The target is the transcription regulator PadR N-terminal domain-containing protein from bacteria.

Target sequence: MDASIDKLLPLSEATYYILLALNEPAHGYAIMQQVEAISEGAVKIGPGTMYGAFANLEKQGLIVMVREAERRKVYTMTEMGRHVLLAQLRRLRLMVRVGEASAPFLAKY

Starting minibinder sequence: MVDKVFSEAAKILKEKEGLDVDFSDDDPEQADDEFEKYALKSAKDVKKDLASALKKAKSPEDAEALAQFFAVTFIDAVEAAIKKENQ

The two are predicted to dock like this:
């Protein structure tokens, strides 16, 4: 039985940004550039890591190839991918809420 | 397989961008312009990364798909460097 996305969580930082970069359809090089840009340089992924991530995400049904042109495979996030990304965001929001609730206690001076 | 990937990339870049480089020659200092120099330097790094990644390939089919992914990504990076005008 599955249908639960909890088994796919938590996303690695690289996977999180890859899914965000696939908010619009994109090919490998464009995704690598977007990941670096939206993470403000915190995450840089090479072709080998990207290839492995695509294979895994496609196997999990989180991304799908929507076309291939000029040797470039263009991928997009699936509906399942969107649900998984949203679930990851909920986890992150909880972490932020708990941290902010604790911050006045820790930052008092 | 690494040499074949880069021989094919050189052919594509010559046809599409007019970039005339031989990636089997690892001497960027012979390059006439900055794009050729960039491509030769980038190829050295990508060749090493590809060779390392191929060691982890699960099958001959996976190795070929991996090599094609590297080739396309490398070509895209070189083409982007040639076309970076306002960014």
């Amino acid at each position: 039985m599955d249908a639960s996305i909890d088994k796919l969580l938590p996303l690695s930082e690289a996977t999180y940004y890859i899914l965000l970069a696939l908010n619009e359809p994109a090919h490998g090089y464009a995704i690598m550039q977007q990941v670096e840009a939206i993470s403000e340089g915190a995450v840089k992924i090479g072709p080998g890591t990207m290839y492995g991530a695509f294979a895994n995400l496609e196997k999990q049904g989180l991304i799908v190839m929507v076309r291939e042109a000029e040797r470039r495979k263009v991928y997009t996030m699936t509906e399942m991918g969107r649900h998984v990304l949203l679930a990851q965001l909920r986890r992150l929001r909880l972490m932020v809420r708990v941290g902010e609730a604790s911050a006045p206690f820790l930052a008092k001076y | 397989m690494v040499d074949k990937v880069f021989s094919e990339a050189a052919k594509i870049l010559k046809e599409k961008e007019g970039l005339d480089v031989d990636f089997s020659d690892d001497d960027p200092e012979q390059a006439d312009d900055e794009f050729e120099k960039y491509a030769l330097k980038s190829a050295k790094d990508v060749k090493k990364d590809l060779a390392s990644a191929l060691k982890k390939a699960k099958s001959p089919e996976d190795a070929e798909a991996l090599a094609q992914f590297f080739a396309v990504t490398f070509i895209d990076a070189v083409e982007a460097a040639i076309k970076k005008e306002n960014q």

All structures and binding outcomes described here are computed predictions, not laboratory measurements.

## Variant 1: D62Y

The starting sequence is the first working design. In its third helix, D62 hydrogen-bonds to target Y51, and this swap replaces it with tyrosine. Our calculations indicate that D62Y strongly disfavors complex formation. No reliable binding arrangement emerges, perhaps because a bulky ring cannot reproduce the short carboxylate's hydrogen bond. D62 stays.

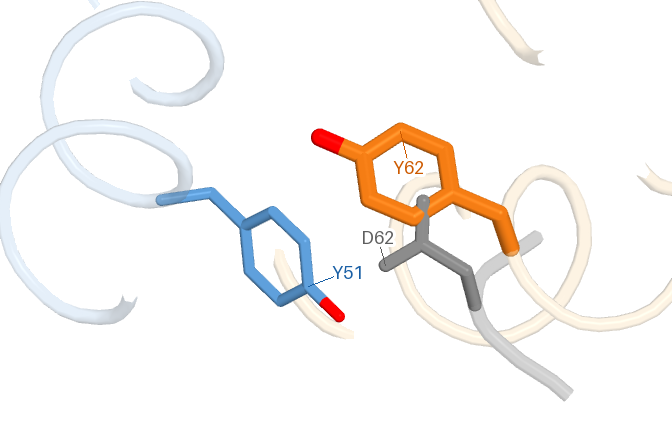
Binder swap D62Y beside target Y51, with the old side chain in gray, the new one in orange and the target residue in blue. Each close-up shows one of several predicted models, with close polar atoms joined by dashes; the text counts only contacts that most of the models share.

## Variant 2: F69M

Binder F69, also in helix 3, lies against target G28, P47, M50, Y51 and F54. Per the model, F69M probably leaves affinity about the same. Methionine keeps all these contacts except G28, and binder D62 now also rests against target Y51. A flexible hydrophobic chain can apparently stand in for the ring, but the working design keeps F69.

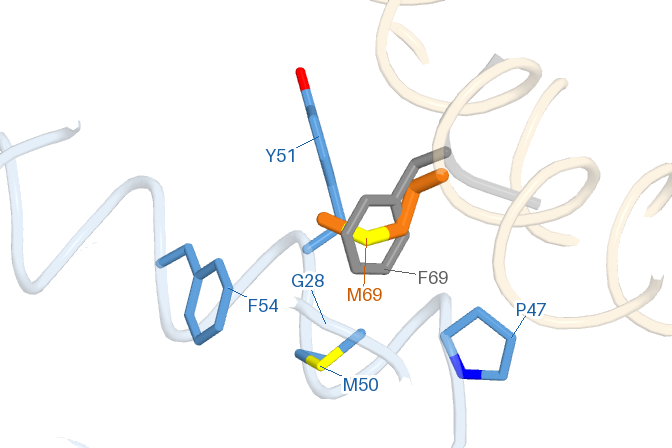
F69M among target G28, P47, M50, Y51 and F54.

## Variant 3: F69Y/A80E

This pair adds a hydroxyl to binder F69 and puts glutamate at A80, which touches target Y29 from farther along helix 3. The predicted binding verdict is much worse, and the pair is dropped. The binder cannot be placed with confidence. Either a buried hydroxyl or a larger, charged group against target Y29 could be responsible.

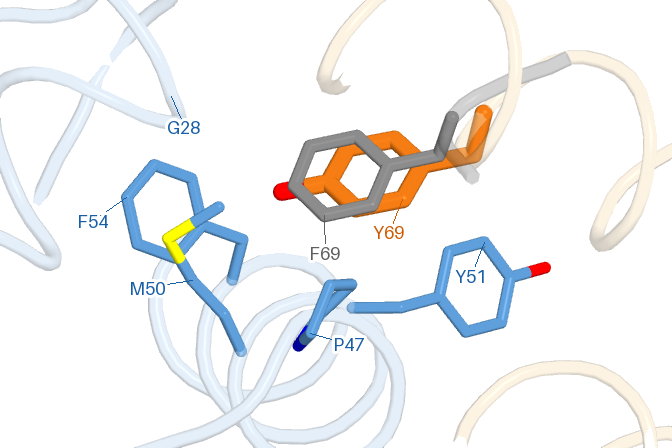
The F69Y swap with target G28, P47, M50, Y51 and F54.

## Variant 4: D76F

Binder D76, in helix 3, rests against target Y29 and forms a salt bridge with target R72. Calculations show D76F weighing heavily against complex formation. They yield no dependable complex, plausibly because phenylalanine has no charge to pair with the arginine. The working design retains D76.

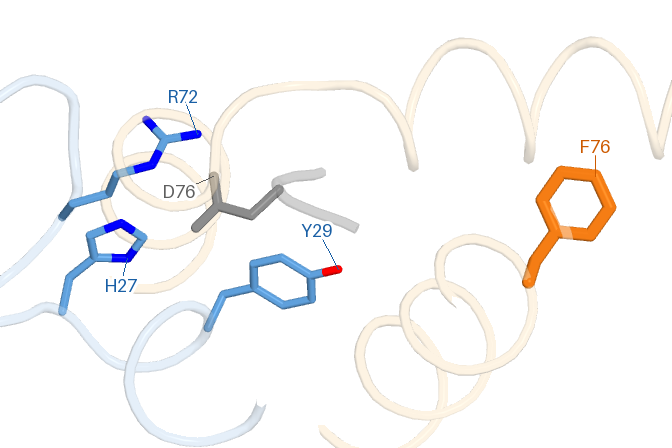
D76F overlaid on the earlier design's pose, near target H27, Y29 and R72.

## Variant 5: F69N

Asparagine replaces binder F69 in the largely nonpolar patch around target P47, M50 and F54. According to the model, F69N probably lowers affinity sharply, so it is set aside. The bound position becomes uncertain. Since methionine is tolerated here, the likely requirement is hydrophobic bulk, which a short polar amide lacks.

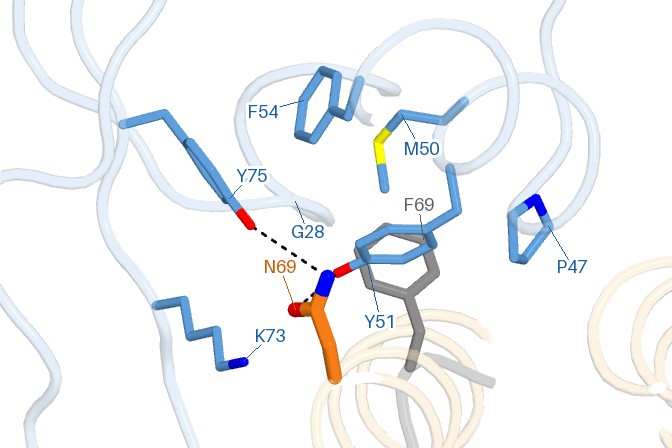
F69N with target G28, P47, M50, Y51, F54, K73 and Y75.

## Variant 6: D62L/L66M

Both binder residues meet target Y51, D62 through a hydrogen bond and L66 through nonpolar contact one helical turn away. The computed verdict on D62L/L66M is greatly worsened binding, and neither swap is kept. There is no trustworthy interface to inspect. Losing the aspartate's hydrogen bond would fit the D62Y result, although L66M may contribute.

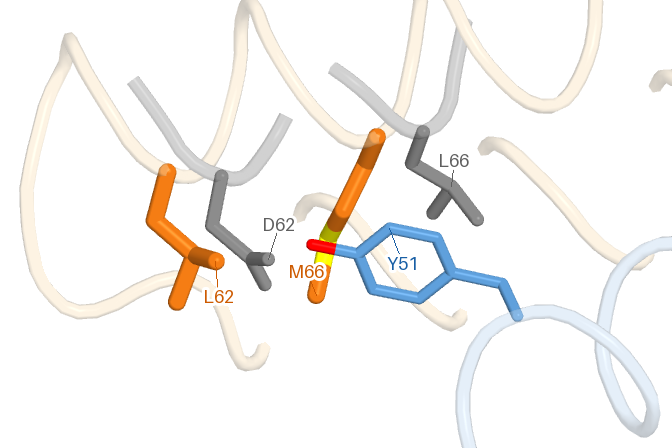
D62L/L66M around target Y51.

## Variant 7: D62S/D76W

These swaps remove the binder aspartates that engage target Y51 and R72, respectively. Our calculations indicate that D62S/D76W strongly disfavors the complex, and both aspartates stay. No convincing docked arrangement is found. Each position has already proved sensitive alone, so either swap could account for the loss.

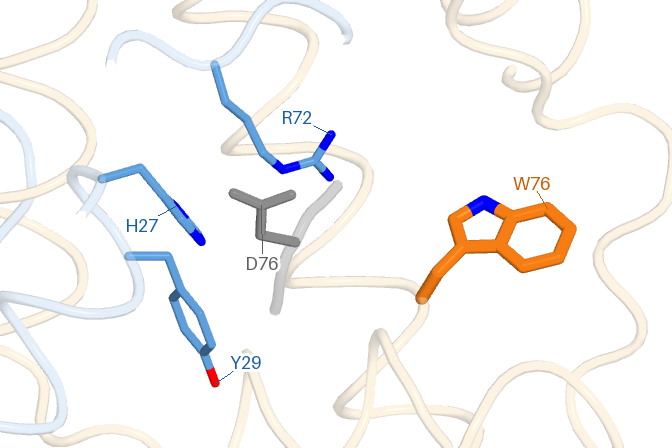
D76W superimposed on the earlier design's pose, with target H27, Y29 and R72.

## Variant 8: T73W

Binder T73, midway along helix 3, touches target Y29 and M32. Per the model, T73W probably boosts affinity. Tryptophan keeps those contacts and also reaches target G28, I45, G46, P47 and M50. Its broad indole ring likely covers nonpolar surface that the small threonine leaves open, next to the patch occupied by binder F69. This variant becomes the working design.

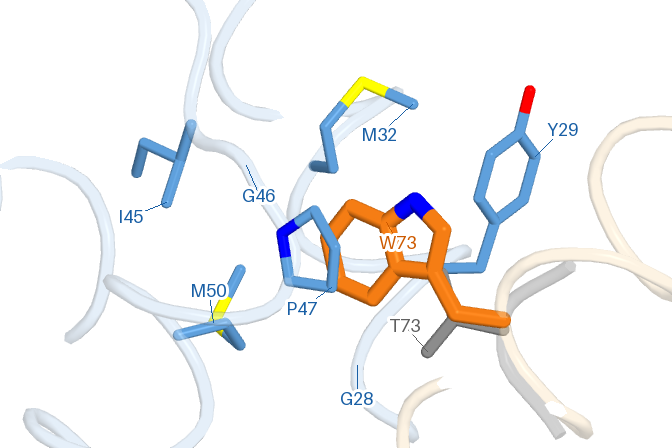
T73W with target G28, Y29, M32, I45, G46, P47 and M50.

## Variant 9: W73Y

Binder W73, which spans the target surface from Y29 to the loop at I45 and G46, now becomes tyrosine. The predicted binding verdict is worse. Tyrosine touches only target Y29, M32 and P47, suggesting that aromatic character is not enough without the reach of the fused rings. W73 remains.

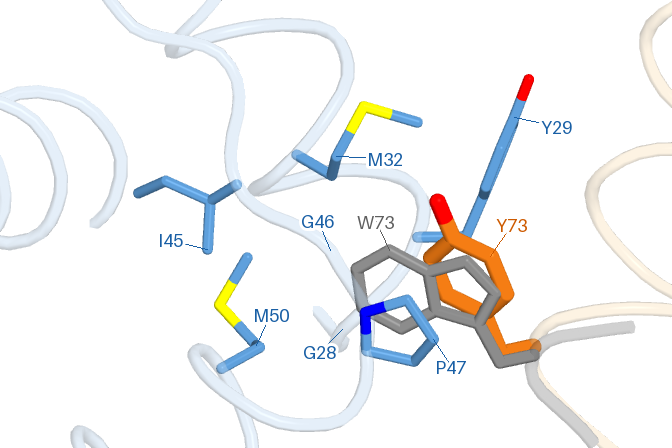
W73Y with target G28, Y29, M32, I45, G46, P47 and M50.

## Variant 10: A71L

Binder A71 sits in helix 3 and makes no consistent contact with the target. In our calculations, A71L strongly favors complex formation. Leucine only grazes target R71, and the salt bridge from binder E79 to target R72 disappears, so the contacts do not explain the gain. Better packing within the binder is one possibility. L71 joins W73 in the working design.

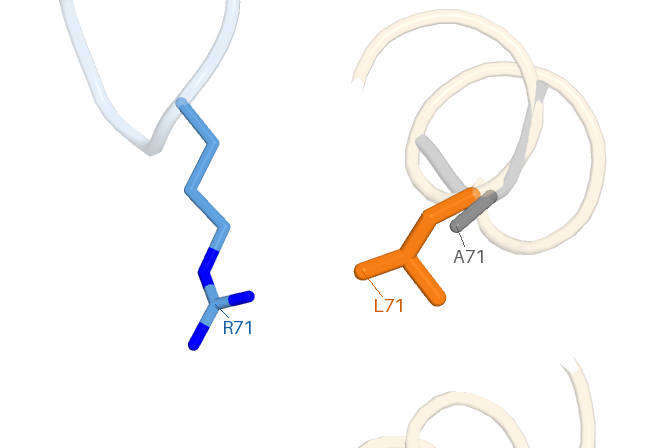
Binder swap A71L beside target R71.

## Variant 11: D76G

Glycine removes the side chain through which binder D76 meets target Y29 and R72. The model suggests that D76G lowers affinity severely, and it is discarded. The binder has no well-defined placement. Glycine may loosen the helix, but the feature shared with the earlier aromatic swaps is loss of the carboxylate, making that the likelier cause.

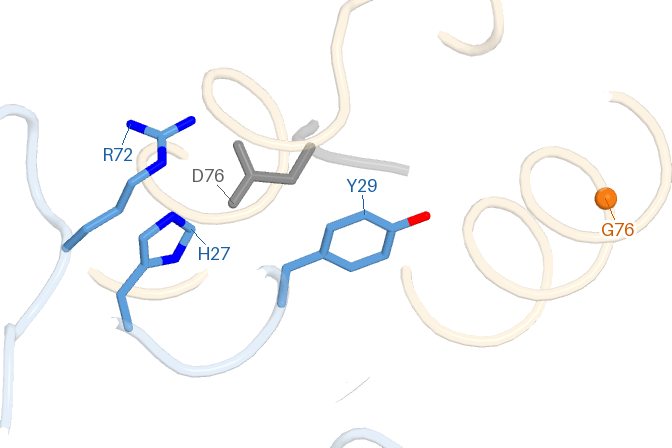
D76G laid over the earlier design's pose, with target H27, Y29 and R72.

## Variant 12: V72T

Binder V72, in helix 3, lies against target R71 and R72. The computed binding verdict for V72T is roughly steady. Threonine has a similar branched shape and keeps the same contacts, so shape may matter more here than a wholly nonpolar surface. The working design keeps valine.

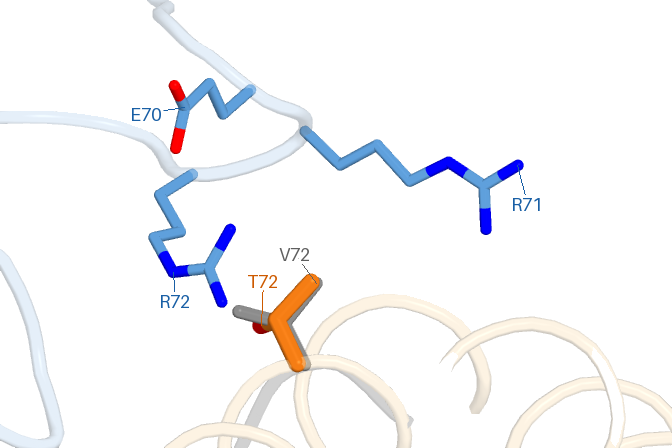
Binder swap V72T near target E70, R71 and R72.

## Variant 13: F70Y/W73V

In helix 3, binder F70 covers target P47 and G48, next to the broad footprint of binder W73. Our calculations indicate that F70Y/W73V disfavors complex formation, and the pair is not adopted.

Binder Y70 keeps its contacts and adds a hydrogen bond to the backbone of target G48, while binder K16 and E79 gain salt bridges to target E70 and R72, respectively. Valine, however, reaches only target M32 and P47. The lost tryptophan surface probably outweighs the polar gains, in line with W73Y, although neither swap is tested alone.

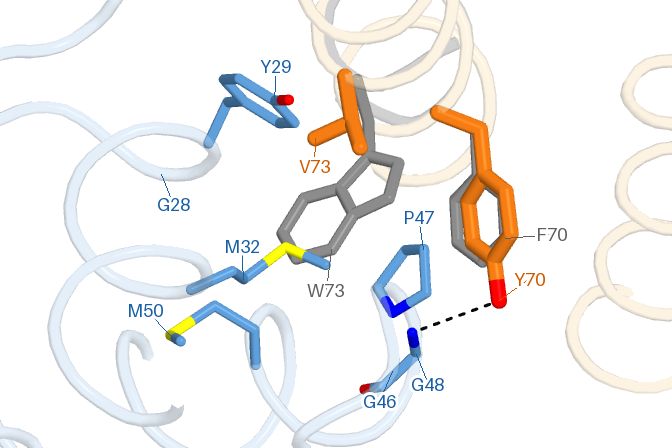
F70Y/W73V with target G28, Y29, M32, G46, P47, G48 and M50.

## Variant 14: D76N

Binder D76, the partner of target Y29 and R72, becomes asparagine, which is similar in size but uncharged. Per the model, D76N probably reduces affinity greatly. No credible complex results. Because even this close mimic fares as poorly as larger and smaller residues, the negative charge facing target R72 appears to be what matters. D76 is retained.

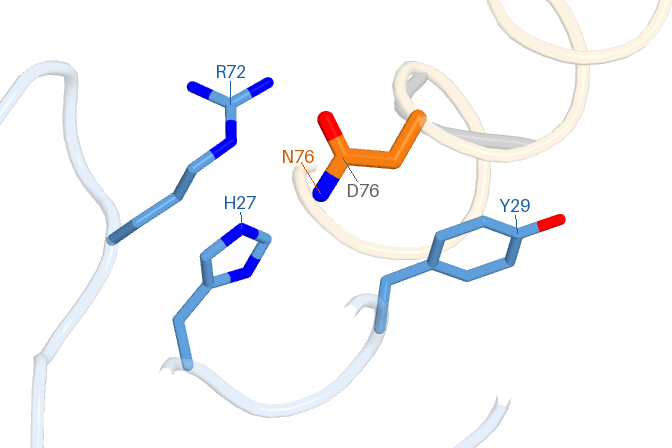
D76N overlaid on the earlier design's pose, with target H27, Y29 and R72.

## Variant 15: L71F

Binder L71, which just brushes target R71, becomes phenylalanine. The verdict on predicted binding is that it worsens. The ring makes fuller contact with target R71, but that arginine loses a salt bridge it has with binder E8 in the working design. Binder K16 also no longer sits near the like-charged target R72. The rigid ring may cost more by disturbing the salt bridge than it gains elsewhere. Leucine stays.

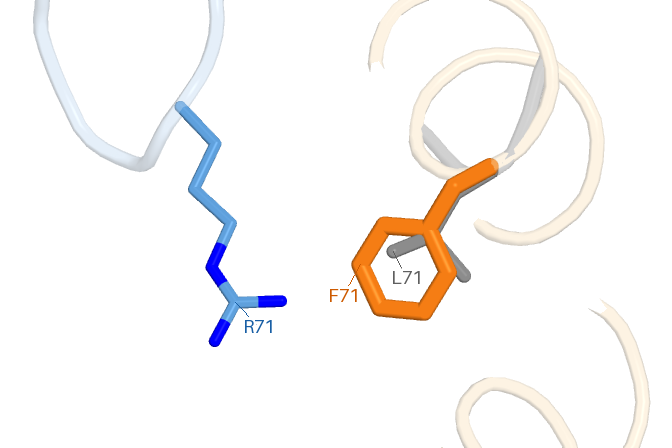
Binder swap L71F beside target R71.

## Variant 16: A65M

In the working design, A65 of helix 3 makes only glancing contact with target Y51. Calculations indicate that A65M is essentially neutral toward complex formation. Methionine lies more fully against the tyrosine, yet extra nonpolar contact seems to offer little here. The swap is not carried forward.

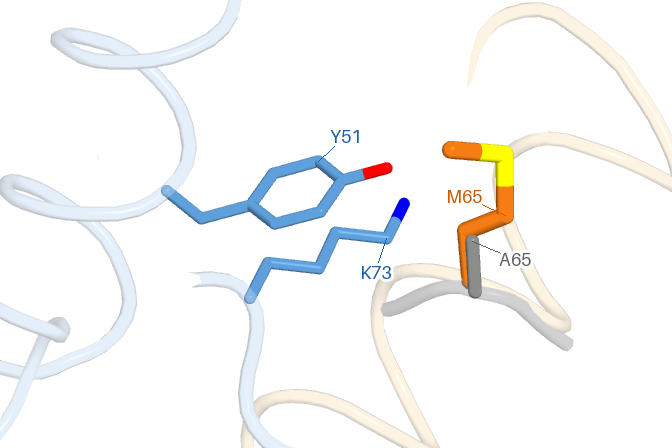
A65M near target Y51 and K73.

## Variant 17: V46M/A65D

Binder V46, in helix 2, has no persistent target contact, while binder A65 lightly touches target Y51. Per the model, V46M/A65D probably raises affinity.

Binder D65 rests against target Y51, hydrogen-bonds to it and forms a salt bridge with target K73. Binder D62 adds a backbone hydrogen bond with target Y51, and binder Q68 now meets target R71. Binder M46 still has no lasting target contact. The new polar network is a plausible explanation, but an effect of M46 on the fold cannot be excluded. Both swaps enter the working design.

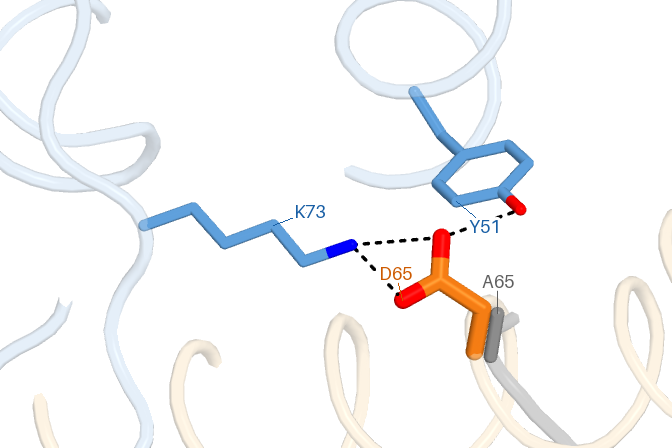
The A65D swap with target Y51 and K73.

## The final design

The best design overall carries V46M/A65D/A71L/T73W. Its predicted binding is far better than that of the start, and its interface is modelled with confidence.

Final sequence: MVDKVFSEAAKILKEKEGLDVDFSDDDPEQADDEFEKYALKSAKDMKKDLASALKKAKSPEDAEDLAQFFLVWFIDAVEAAIKKENQ

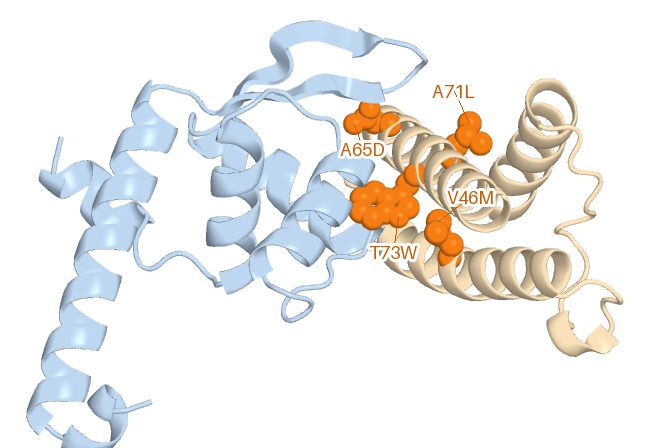
The whole final complex, with the target in pale blue, the binder in pale orange and the side chains that differ from the start as orange spheres.

## What this target wants from a binder

The predictions favor an interface carried by helix 3, with a hydrophobic center and acidic residues on either side. At the center, binder position 73 does best with tryptophan, reaching from target Y29 and M32 to P47 and M50. Position 69 needs a large nonpolar side chain, either phenylalanine or methionine. Leucine is preferred at binder position 71 despite its slight contact, while position 72 accepts valine or threonine.

On one side, the predictions favor binder D76 opposite target R72. On the other, they favor binder D62 against target Y51, along with binder D65 between target Y51 and K73, although D65 is assessed only together with M46.

The binder changes to avoid are removing the aspartate at 62 or 76, placing a small polar residue at 69, shrinking W73 and putting phenylalanine at 71. Added contact alone is a poor guide to predicted affinity, as A65M and L71F both show.